# A nanobody against the molybdopterin synthase sulfur carrier subunit

The target was the molybdopterin synthase sulfur carrier subunit from an unclassified *Chryseobacterium*.

Target sequence: MKIKLNYYGKLTEITKKSSEKIDVEEMNVKSLKEKLGELYQSFRDITYQFAENNTMLEDKDVIQSEELDVFPPFSGG

Starting nanobody, numbered sequentially along the chain: EVQLVESGGGLVQPGGSLRLSCAASGSISGIEIMAWYRQAPGKGRELVAGILTPGVTKYADSVKGRFTISRDNAKNTLYLQMNSLRPEDTAVYYCAFEGVDYSSYKVYTYWGQGTLVTVSS

Co-folded model of the target and the binder:
């Protein structure tokens, strides 16, 4: 199953992409975070969140849409 | 170049309300993130609230339920409605607009000069 991720802010410096499609075995936040940590080591060490239809998802949530926004950590400058 | 001007700060009693505004001059066509930060005397700057694309918001735990971030797309203006103010909310509040240059994937940030909020009886 493929999910399109839209990256914003600092995340784009890590991924070098504004978006990409990711294959996951399970449609849940935990599995997606594990996959991203495998693709990008820096994602293991930063706090980021997924938003689905403008609603923030929590780690235990199931993903119901094929497109998510990835909310970057906020830094003061 | 974008310039940000904050307004709406002032002295208010505990339990009171203030509405901060941040007006942008110039083009904001590359901006993806808009946020309010605050800095109390002798402390580091901390996130208060941020907005990513229309409708996605995030708040510091200390202000959830009391503060509301919003924007007016037509006027390039960011707002922070602050209710139930407490003495610990006393700080200089700064707005920040952040974008990405997609030719280099470099983040850039514009900062306002700050507006002082004092919560005291």
């Amino acid at each position: 199953m493929k999910i399109k991720l839209n990256y914003y802010g600092k995340l784009t410096e890590i991924t070098k992409k504004s978006s990409e499609k990711i294959d996951v075995e399970e449609m849940n936040v935990k599995s997606l975070k594990e996959k991203l940590g495998e693709l990008y080591q820096s994602f293991r060490d930063i706090t980021y969140q997924f938003a689905e239809n403008n609603t923030m998802l929590e780690d235990k949530d199931v993903i119901q849409s094929e497109e998510l926004d990835v909310f970057p950590p906020f830094s003061g400058g | 170049e974008v310039q940000l001007v904050e307004s709406g700060g002032g002295l208010v009693q505990p339990g009171g309300s203030l509405r901060l505004s941040c007006a942008a001059s110039g083009s904001i066509s590359g901006i993806e993130i808009m946020a309010w930060y605050r800095q109390a005397p002798g402390k580091g700057r901390e996130l208060v609230a941020g907005i990513l694309t229309p409708g996605v918001t995030k708040y510091a735990d200390s202000v959830k339920g009391r503060f509301t971030i919003s924007r007016d797309n037509a006027k390039n203006t960011l707002y922070l409605q602050m209710n139930s103010l407490r003495p610990e909310d006393t700080a200089v509040y700064y707005c920040a607009f952040e974008g990405v240059d997609y030719s280099s994937y470099k983040v850039y940030t514009y900062w306002g000069q700050g507006t002082l909020v004092t919560v005291s009886s």

All structures and effects on binding described here were computed, not measured by experiment.

## Around the target's aromatic residues

With Ala35→Ser, Leu52→Ile and Tyr105→Ala, predicted binding weakened greatly relative to the starting binder, which remained the current lead. In the lead, Ala35 grazed the target's Phe74, Leu52 rested on its Tyr8 and Phe71, and Tyr105 covered its Thr12, Lys16 and Lys17. The variant could not be placed reliably, so its contacts were unknown. Removing the ring at 105 plausibly cost contact area, but no single change could be blamed.

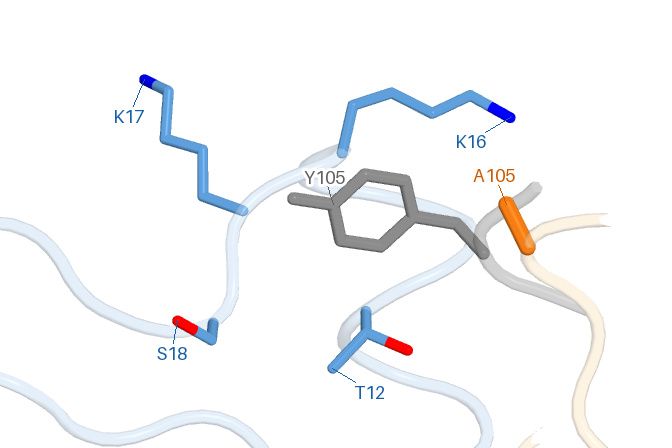
Tyr105→Ala, laid onto the earlier pose near target Thr12, Lys16 and Lys17, with the old side chain gray, the new one orange and target residues blue. Each close-up shows one of several predicted models, with close polar atoms joined by dashes; only those that persist from model to model count as bonds in the text.

The predicted effect of Ile33→Val was detrimental. Ile33, in CDR1, had nestled against the target's Pro72 and Phe74, and the variant had no dependable pose. Valine is one carbon shorter and may have left this nonpolar contact underfilled.

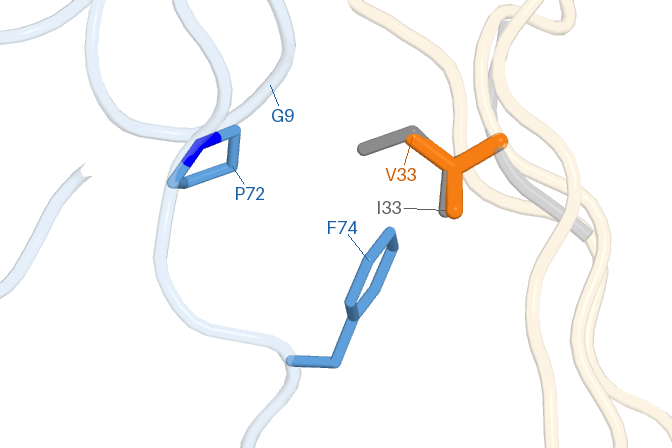
Ile33→Val beside target Pro72 and Phe74.

The variant carrying Leu52→Phe, Tyr105→His and Lys106→Asp lost much of its predicted affinity. Its placement was uncertain. It altered the contact with target Tyr8 and Phe71, shrank the ring lying over target Thr12, and put a negative charge where Lys106 had brushed target Glu13. Repulsion between the acids was one possible cause among several.

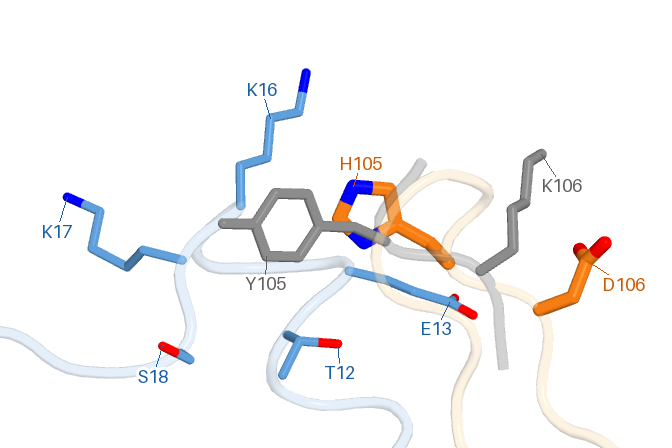
Tyr105→His and Lys106→Asp near target Thr12, Glu13, Lys16 and Lys17.

With Leu52→Arg alone, modelled binding weakened sharply. No trustworthy pose emerged. Leu52, in CDR2, had sat against the rings of target Tyr8 and Phe71, and a charged group would probably be costly to strip of water there.

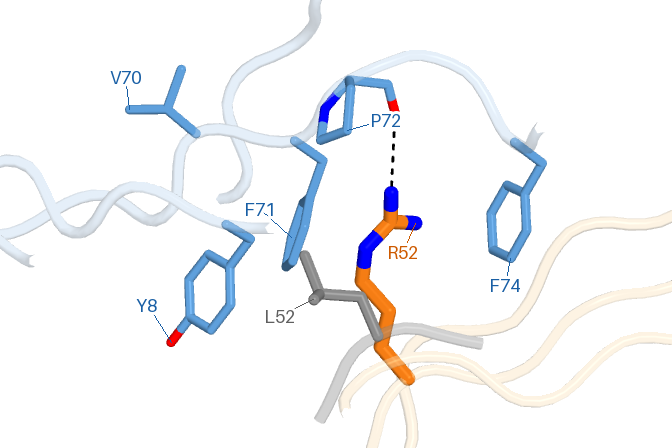
Leu52→Arg among target Tyr8, Phe71 and Phe74.

## CDR3 and the target's helix

The computed effect of Gly55→Leu, Tyr102→Asp and Val107→Leu was strongly detrimental. In the lead, Gly55 just reached target Asn54, and Tyr102 leaned on target Thr12 and Ser18. Val107 fitted against Gly9 and the helical Lys10 and Glu13 of the target, with its backbone hydrogen-bonded to Glu13. Without a credible pose for the variant, the three effects could not be separated.

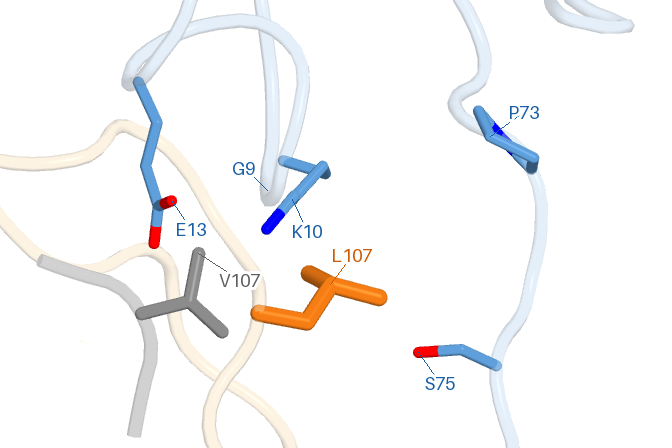
Val107→Leu, laid onto the earlier pose near target Gly9, Lys10 and Glu13.

The Tyr102→Trp variant suffered a large loss of predicted affinity. Its position on the target was unresolved. The rigid double ring of tryptophan may have been too broad for the space beside target Thr12 and Ser18.

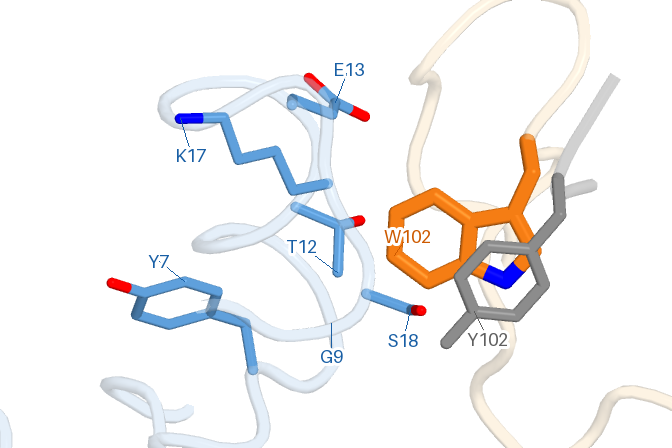
Tyr102→Trp, laid onto the earlier pose near target Tyr7, Thr12 and Ser18.

With Val107→Leu by itself, predicted binding weakened, though less than when this change had two companions. The pose was again uncertain. Leucine reaches farther than valine and might have pushed CDR3 off the helix, straining the backbone hydrogen bond to target Glu13.

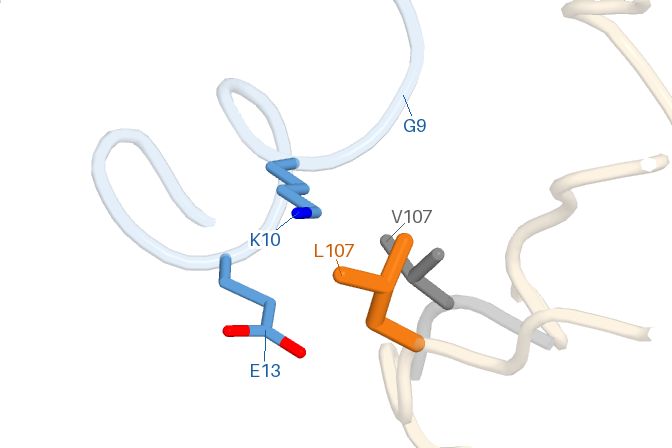
Val107→Leu beside target Gly9, Lys10 and Glu13.

The predicted effect of Ala35→Met, Thr53→Trp and Tyr102→Trp was severely detrimental. Ala35 and Thr53 had only skimmed target Phe74 and Tyr8, respectively, and the bulkier variant found no convincing placement. Since Trp102 alone had caused a large loss, little could be learned about the other two changes.

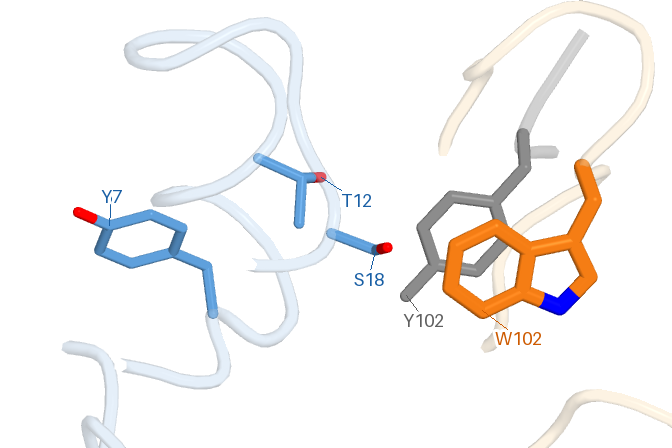
Tyr102→Trp in the triple variant, laid onto the earlier pose near target Tyr7, Thr12 and Ser18.

## The CDR2 turn and the CDR3 side chains

The Pro54→Ser variant gained predicted affinity and became the current lead. Proline had made only glancing contact with target Asn54, whereas serine hydrogen-bonded to target Asp69. A small hydroxyl suits a carboxylate, and removing proline may also have relaxed the loop. Elsewhere, the binder's Ile33, Tyr37 and Val56 gained contacts with target Tyr8, Phe74 and Asp69, respectively. Its Glu32 left target Tyr8, and Tyr37 lost its contact and hydrogen bond with target Ser75.

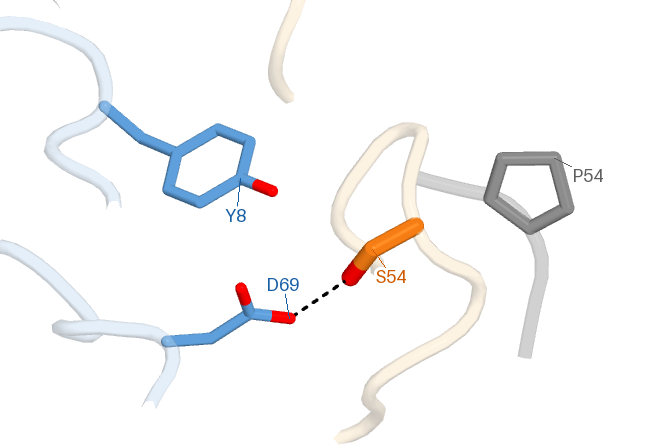
Pro54→Ser near target Tyr8 and Asp69, with the old binder laid onto the new pose.

With Gly55→Arg, Tyr102→Val and Tyr105→Glu added to this lead, modelled binding fell steeply. Tyr105 had been lying on target Thr12 and Lys16 and hydrogen-bonding to the Lys16 backbone. The variant, which could not be positioned with confidence, lacked both this ring and the one at 102. Nearby target lysines were evidently no guarantee that an acid would help.

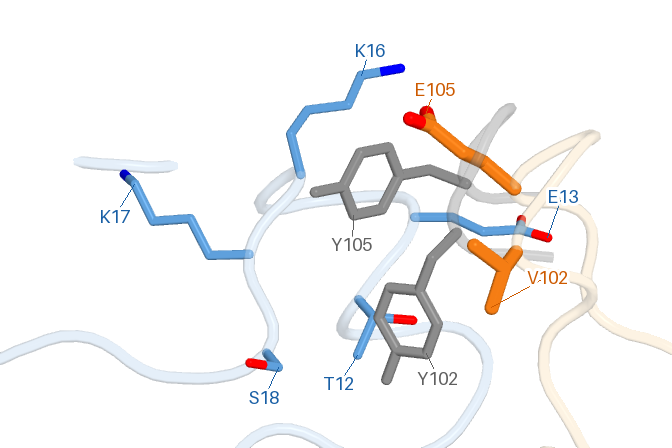
Tyr105→Glu and Tyr102→Val near target Thr12, Lys16, Lys17 and Ser18.

The computed effect of Glu32→Asp, Tyr102→Arg and Tyr105→Phe was neutral, and the lead was unchanged. Asp32 kept the hydrogen bond to the backbone of target Gly9 and added contact with target Tyr8, which the binder's Ile33 relinquished. Phe105 still covered target Thr12 and Lys16 but lost the hydrogen bond, while Arg102 scarcely reached target Ser18. The ring at 102 and the hydroxyl at 105 thus seemed dispensable, although gains and losses might have cancelled.

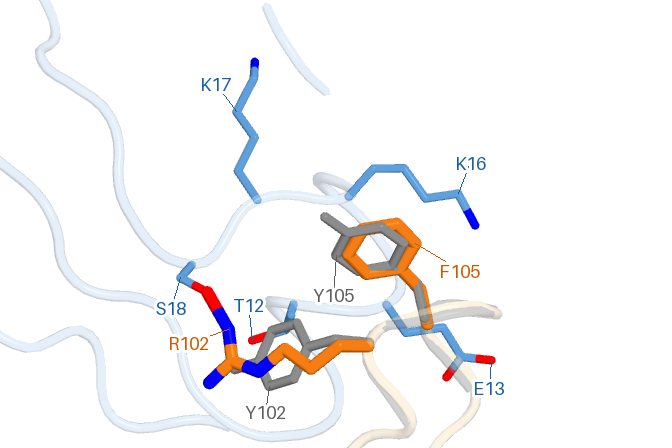
Tyr105→Phe and Tyr102→Arg near target Thr12, Lys16 and Ser18.

The Ser54→Gln variant lost predicted affinity. Glutamine hydrogen-bonded to target Tyr8 instead of Asp69. The binder's Glu32 returned to Tyr8 and its Tyr37 regained the bond to the target's Ser75 backbone, but these did not compensate. The site appeared to prefer a short polar side chain to a long, flexible one.

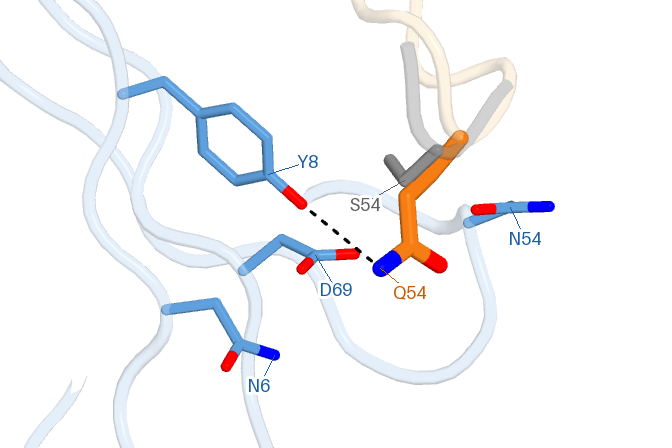
Ser54→Gln near target Tyr8 and Asp69.

With Ala35→Ser, Lys58→Ser and Tyr105→Leu, predicted binding weakened greatly. Ser35 gave up the contact that alanine had made with target Phe74, and the binder's Ile33 and Tyr37 also lost that ring. Ser58 kept a hydrogen bond to target Gln49 and contact with Phe71, but exchanged Met56 for Phe74. Leu105 held only target Lys16, losing Thr12 and the hydrogen bond, although Val107 gained contact with target Lys10. Thinner coverage of Phe74 and Thr12 was a plausible cause, though no change was isolated.

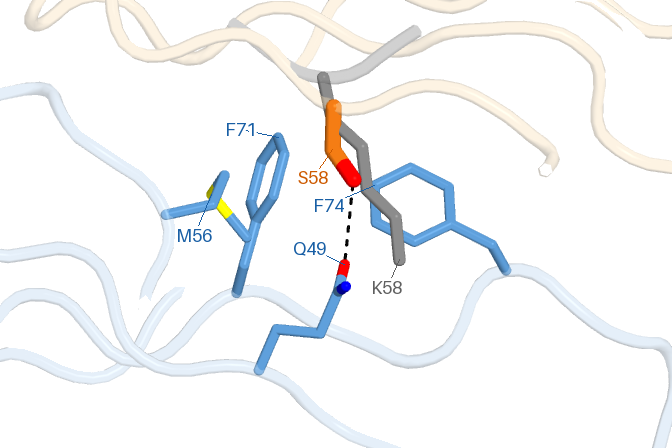
Lys58→Ser near target Gln49, Met56, Phe71 and Phe74.

## The flanks of CDR2 and CDR3

The predicted effect of Gly50→Leu, Tyr102→Phe and Tyr105→Asp was highly detrimental. No reliable complex was obtained. Gly50 had lain at the edge of target Phe71 and Phe74, where leucine may not have fitted, and aspartate could hardly reproduce the ring's coverage of target Thr12 and Lys16.

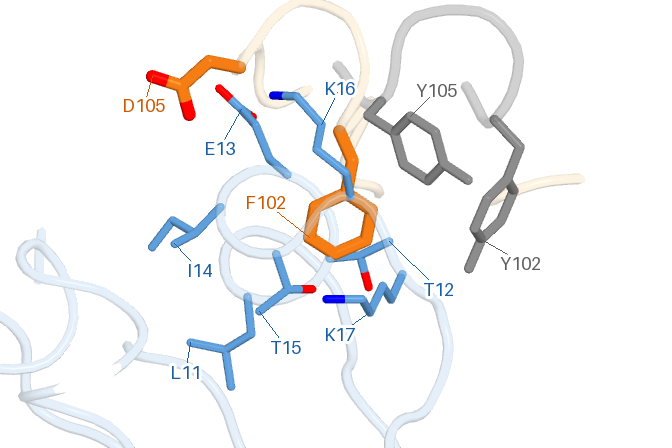
Tyr105→Asp and Tyr102→Phe, laid onto the earlier pose near target Thr12, Lys16 and Lys17.

The variant with Glu32→Asp, Tyr105→Phe and Thr109→Asp gained predicted affinity, and all three changes passed into the current lead. Thr109 had had no lasting partner, but Asp109 formed a salt bridge with target Lys10. Asp32 lay against target Tyr8 and Gly9 and kept its hydrogen bond, while Phe105 spanned target Thr12, Lys16 and Lys17. The binder's Tyr37 recovered its hold on target Ser75 and Thr53 met target Tyr8, though Val100 and Tyr102 lost target Thr12, and Val107 lost Gly9. The salt bridge was an attractive explanation, since Asp32 and Phe105 had already appeared in a neutral design. That design also carried Arg102, however, so Asp109 could not take sole credit.

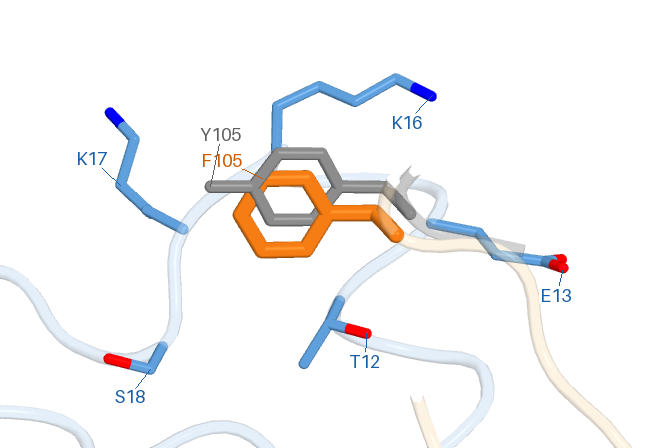
Tyr105→Phe beside target Thr12, Lys16 and Lys17.

With Gly50→Ser, Thr57→Lys and Phe105→Asn, modelled binding dropped far below that of the new lead. The variant's pose was doubtful. Gly50 and Thr57 had only bordered the surface around target Phe71, whereas Phe105 had spread over target Thr12, Lys16 and Lys17. The loss fitted a preference for a broad ring at 105, though crowding at 50 could also have contributed.

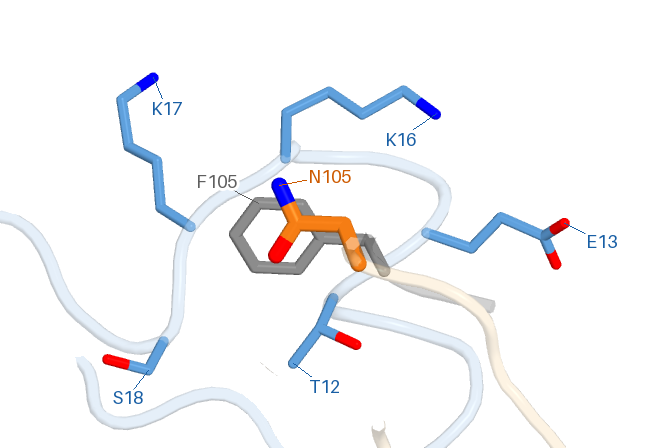
Phe105→Asn near target Thr12, Lys16 and Lys17.

The computed effect of Leu52→Tyr, Val56→Leu and Thr57→Val was favorable, and all three were kept. Leu52 had touched target Tyr8, Asp69 and Phe71. Tyr52 instead lay against Met56, Phe71 and Phe74 and hydrogen-bonded to the backbone of Pro72, so both its ring and its hydroxyl had partners. Leu56 kept target Asn54 and Phe71 but traded Ala51 and Asp69 for Met56, and Val57 made no persistent contact.

The binder's Ser54 switched from target Asp69 to hydrogen bonds with target Asn54. Its Lys58 lost the bond to target Gln49 and reached Phe74, and its Ile33 left target Tyr8. CDR2 seemed to have settled more fully onto the nonpolar patch, but the gain belonged to the three changes jointly.

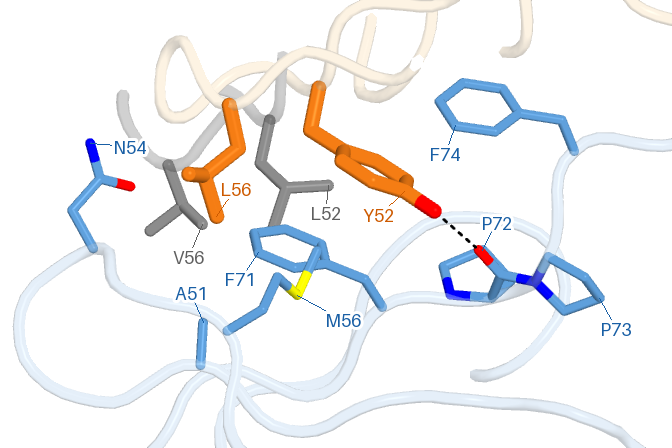
Leu52→Tyr and Val56→Leu near target Asn54, Met56, Phe71, Pro72 and Phe74.

## What the target wants from a binder

This last design was the best overall, with a confidently modelled interface and far better predicted binding than the start. It combined Glu32→Asp, Leu52→Tyr, Pro54→Ser, Val56→Leu, Thr57→Val, Tyr105→Phe and Thr109→Asp.

Final sequence: EVQLVESGGGLVQPGGSLRLSCAASGSISGIDIMAWYRQAPGKGRELVAGIYTSGLVKYADSVKGRFTISRDNAKNTLYLQMNSLRPEDTAVYYCAFEGVDYSSFKVYDYWGQGTLVTVSS

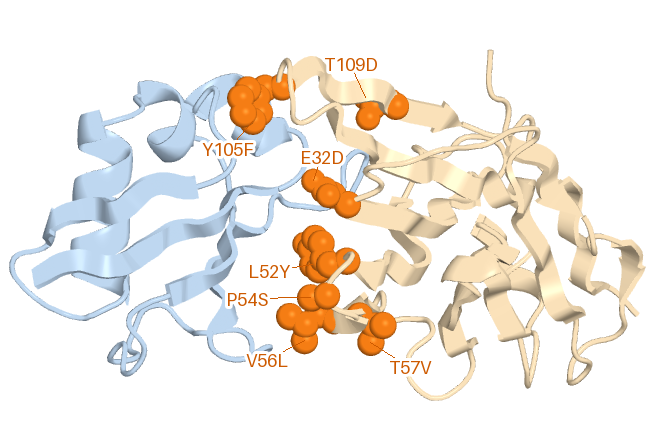
The final complex, with the target pale blue, the binder pale orange and the side chains that differ from the start as orange spheres.

The predictions favored nonpolar coverage of the target's Met56, Phe71, Pro72 and Phe74, supplied by the binder's Ile33, Ala35, Leu47, Tyr52 and Leu56. Around that patch they favored a short polar residue at binder position 54, with Asp32 and Tyr37 hydrogen-bonding to the target backbone at Gly9 and Ser75. Along the helix, they favored a compact valine at 107 against target Glu13, a tyrosine or phenylalanine ring at 105 over target Thr12, Lys16 and Lys17, and acids at 98 and 109 paired with target Lys10.

The clearest things to avoid, each predicted to be harmful alone, were valine at binder position 33, arginine at 52, proline or glutamine at 54, tryptophan at 102 and leucine at 107. Designs that put anything but tyrosine or phenylalanine at 105, or that replaced Ala35, Gly50 or Gly55, also fared poorly in the predictions, but those changes were only ever seen in combination.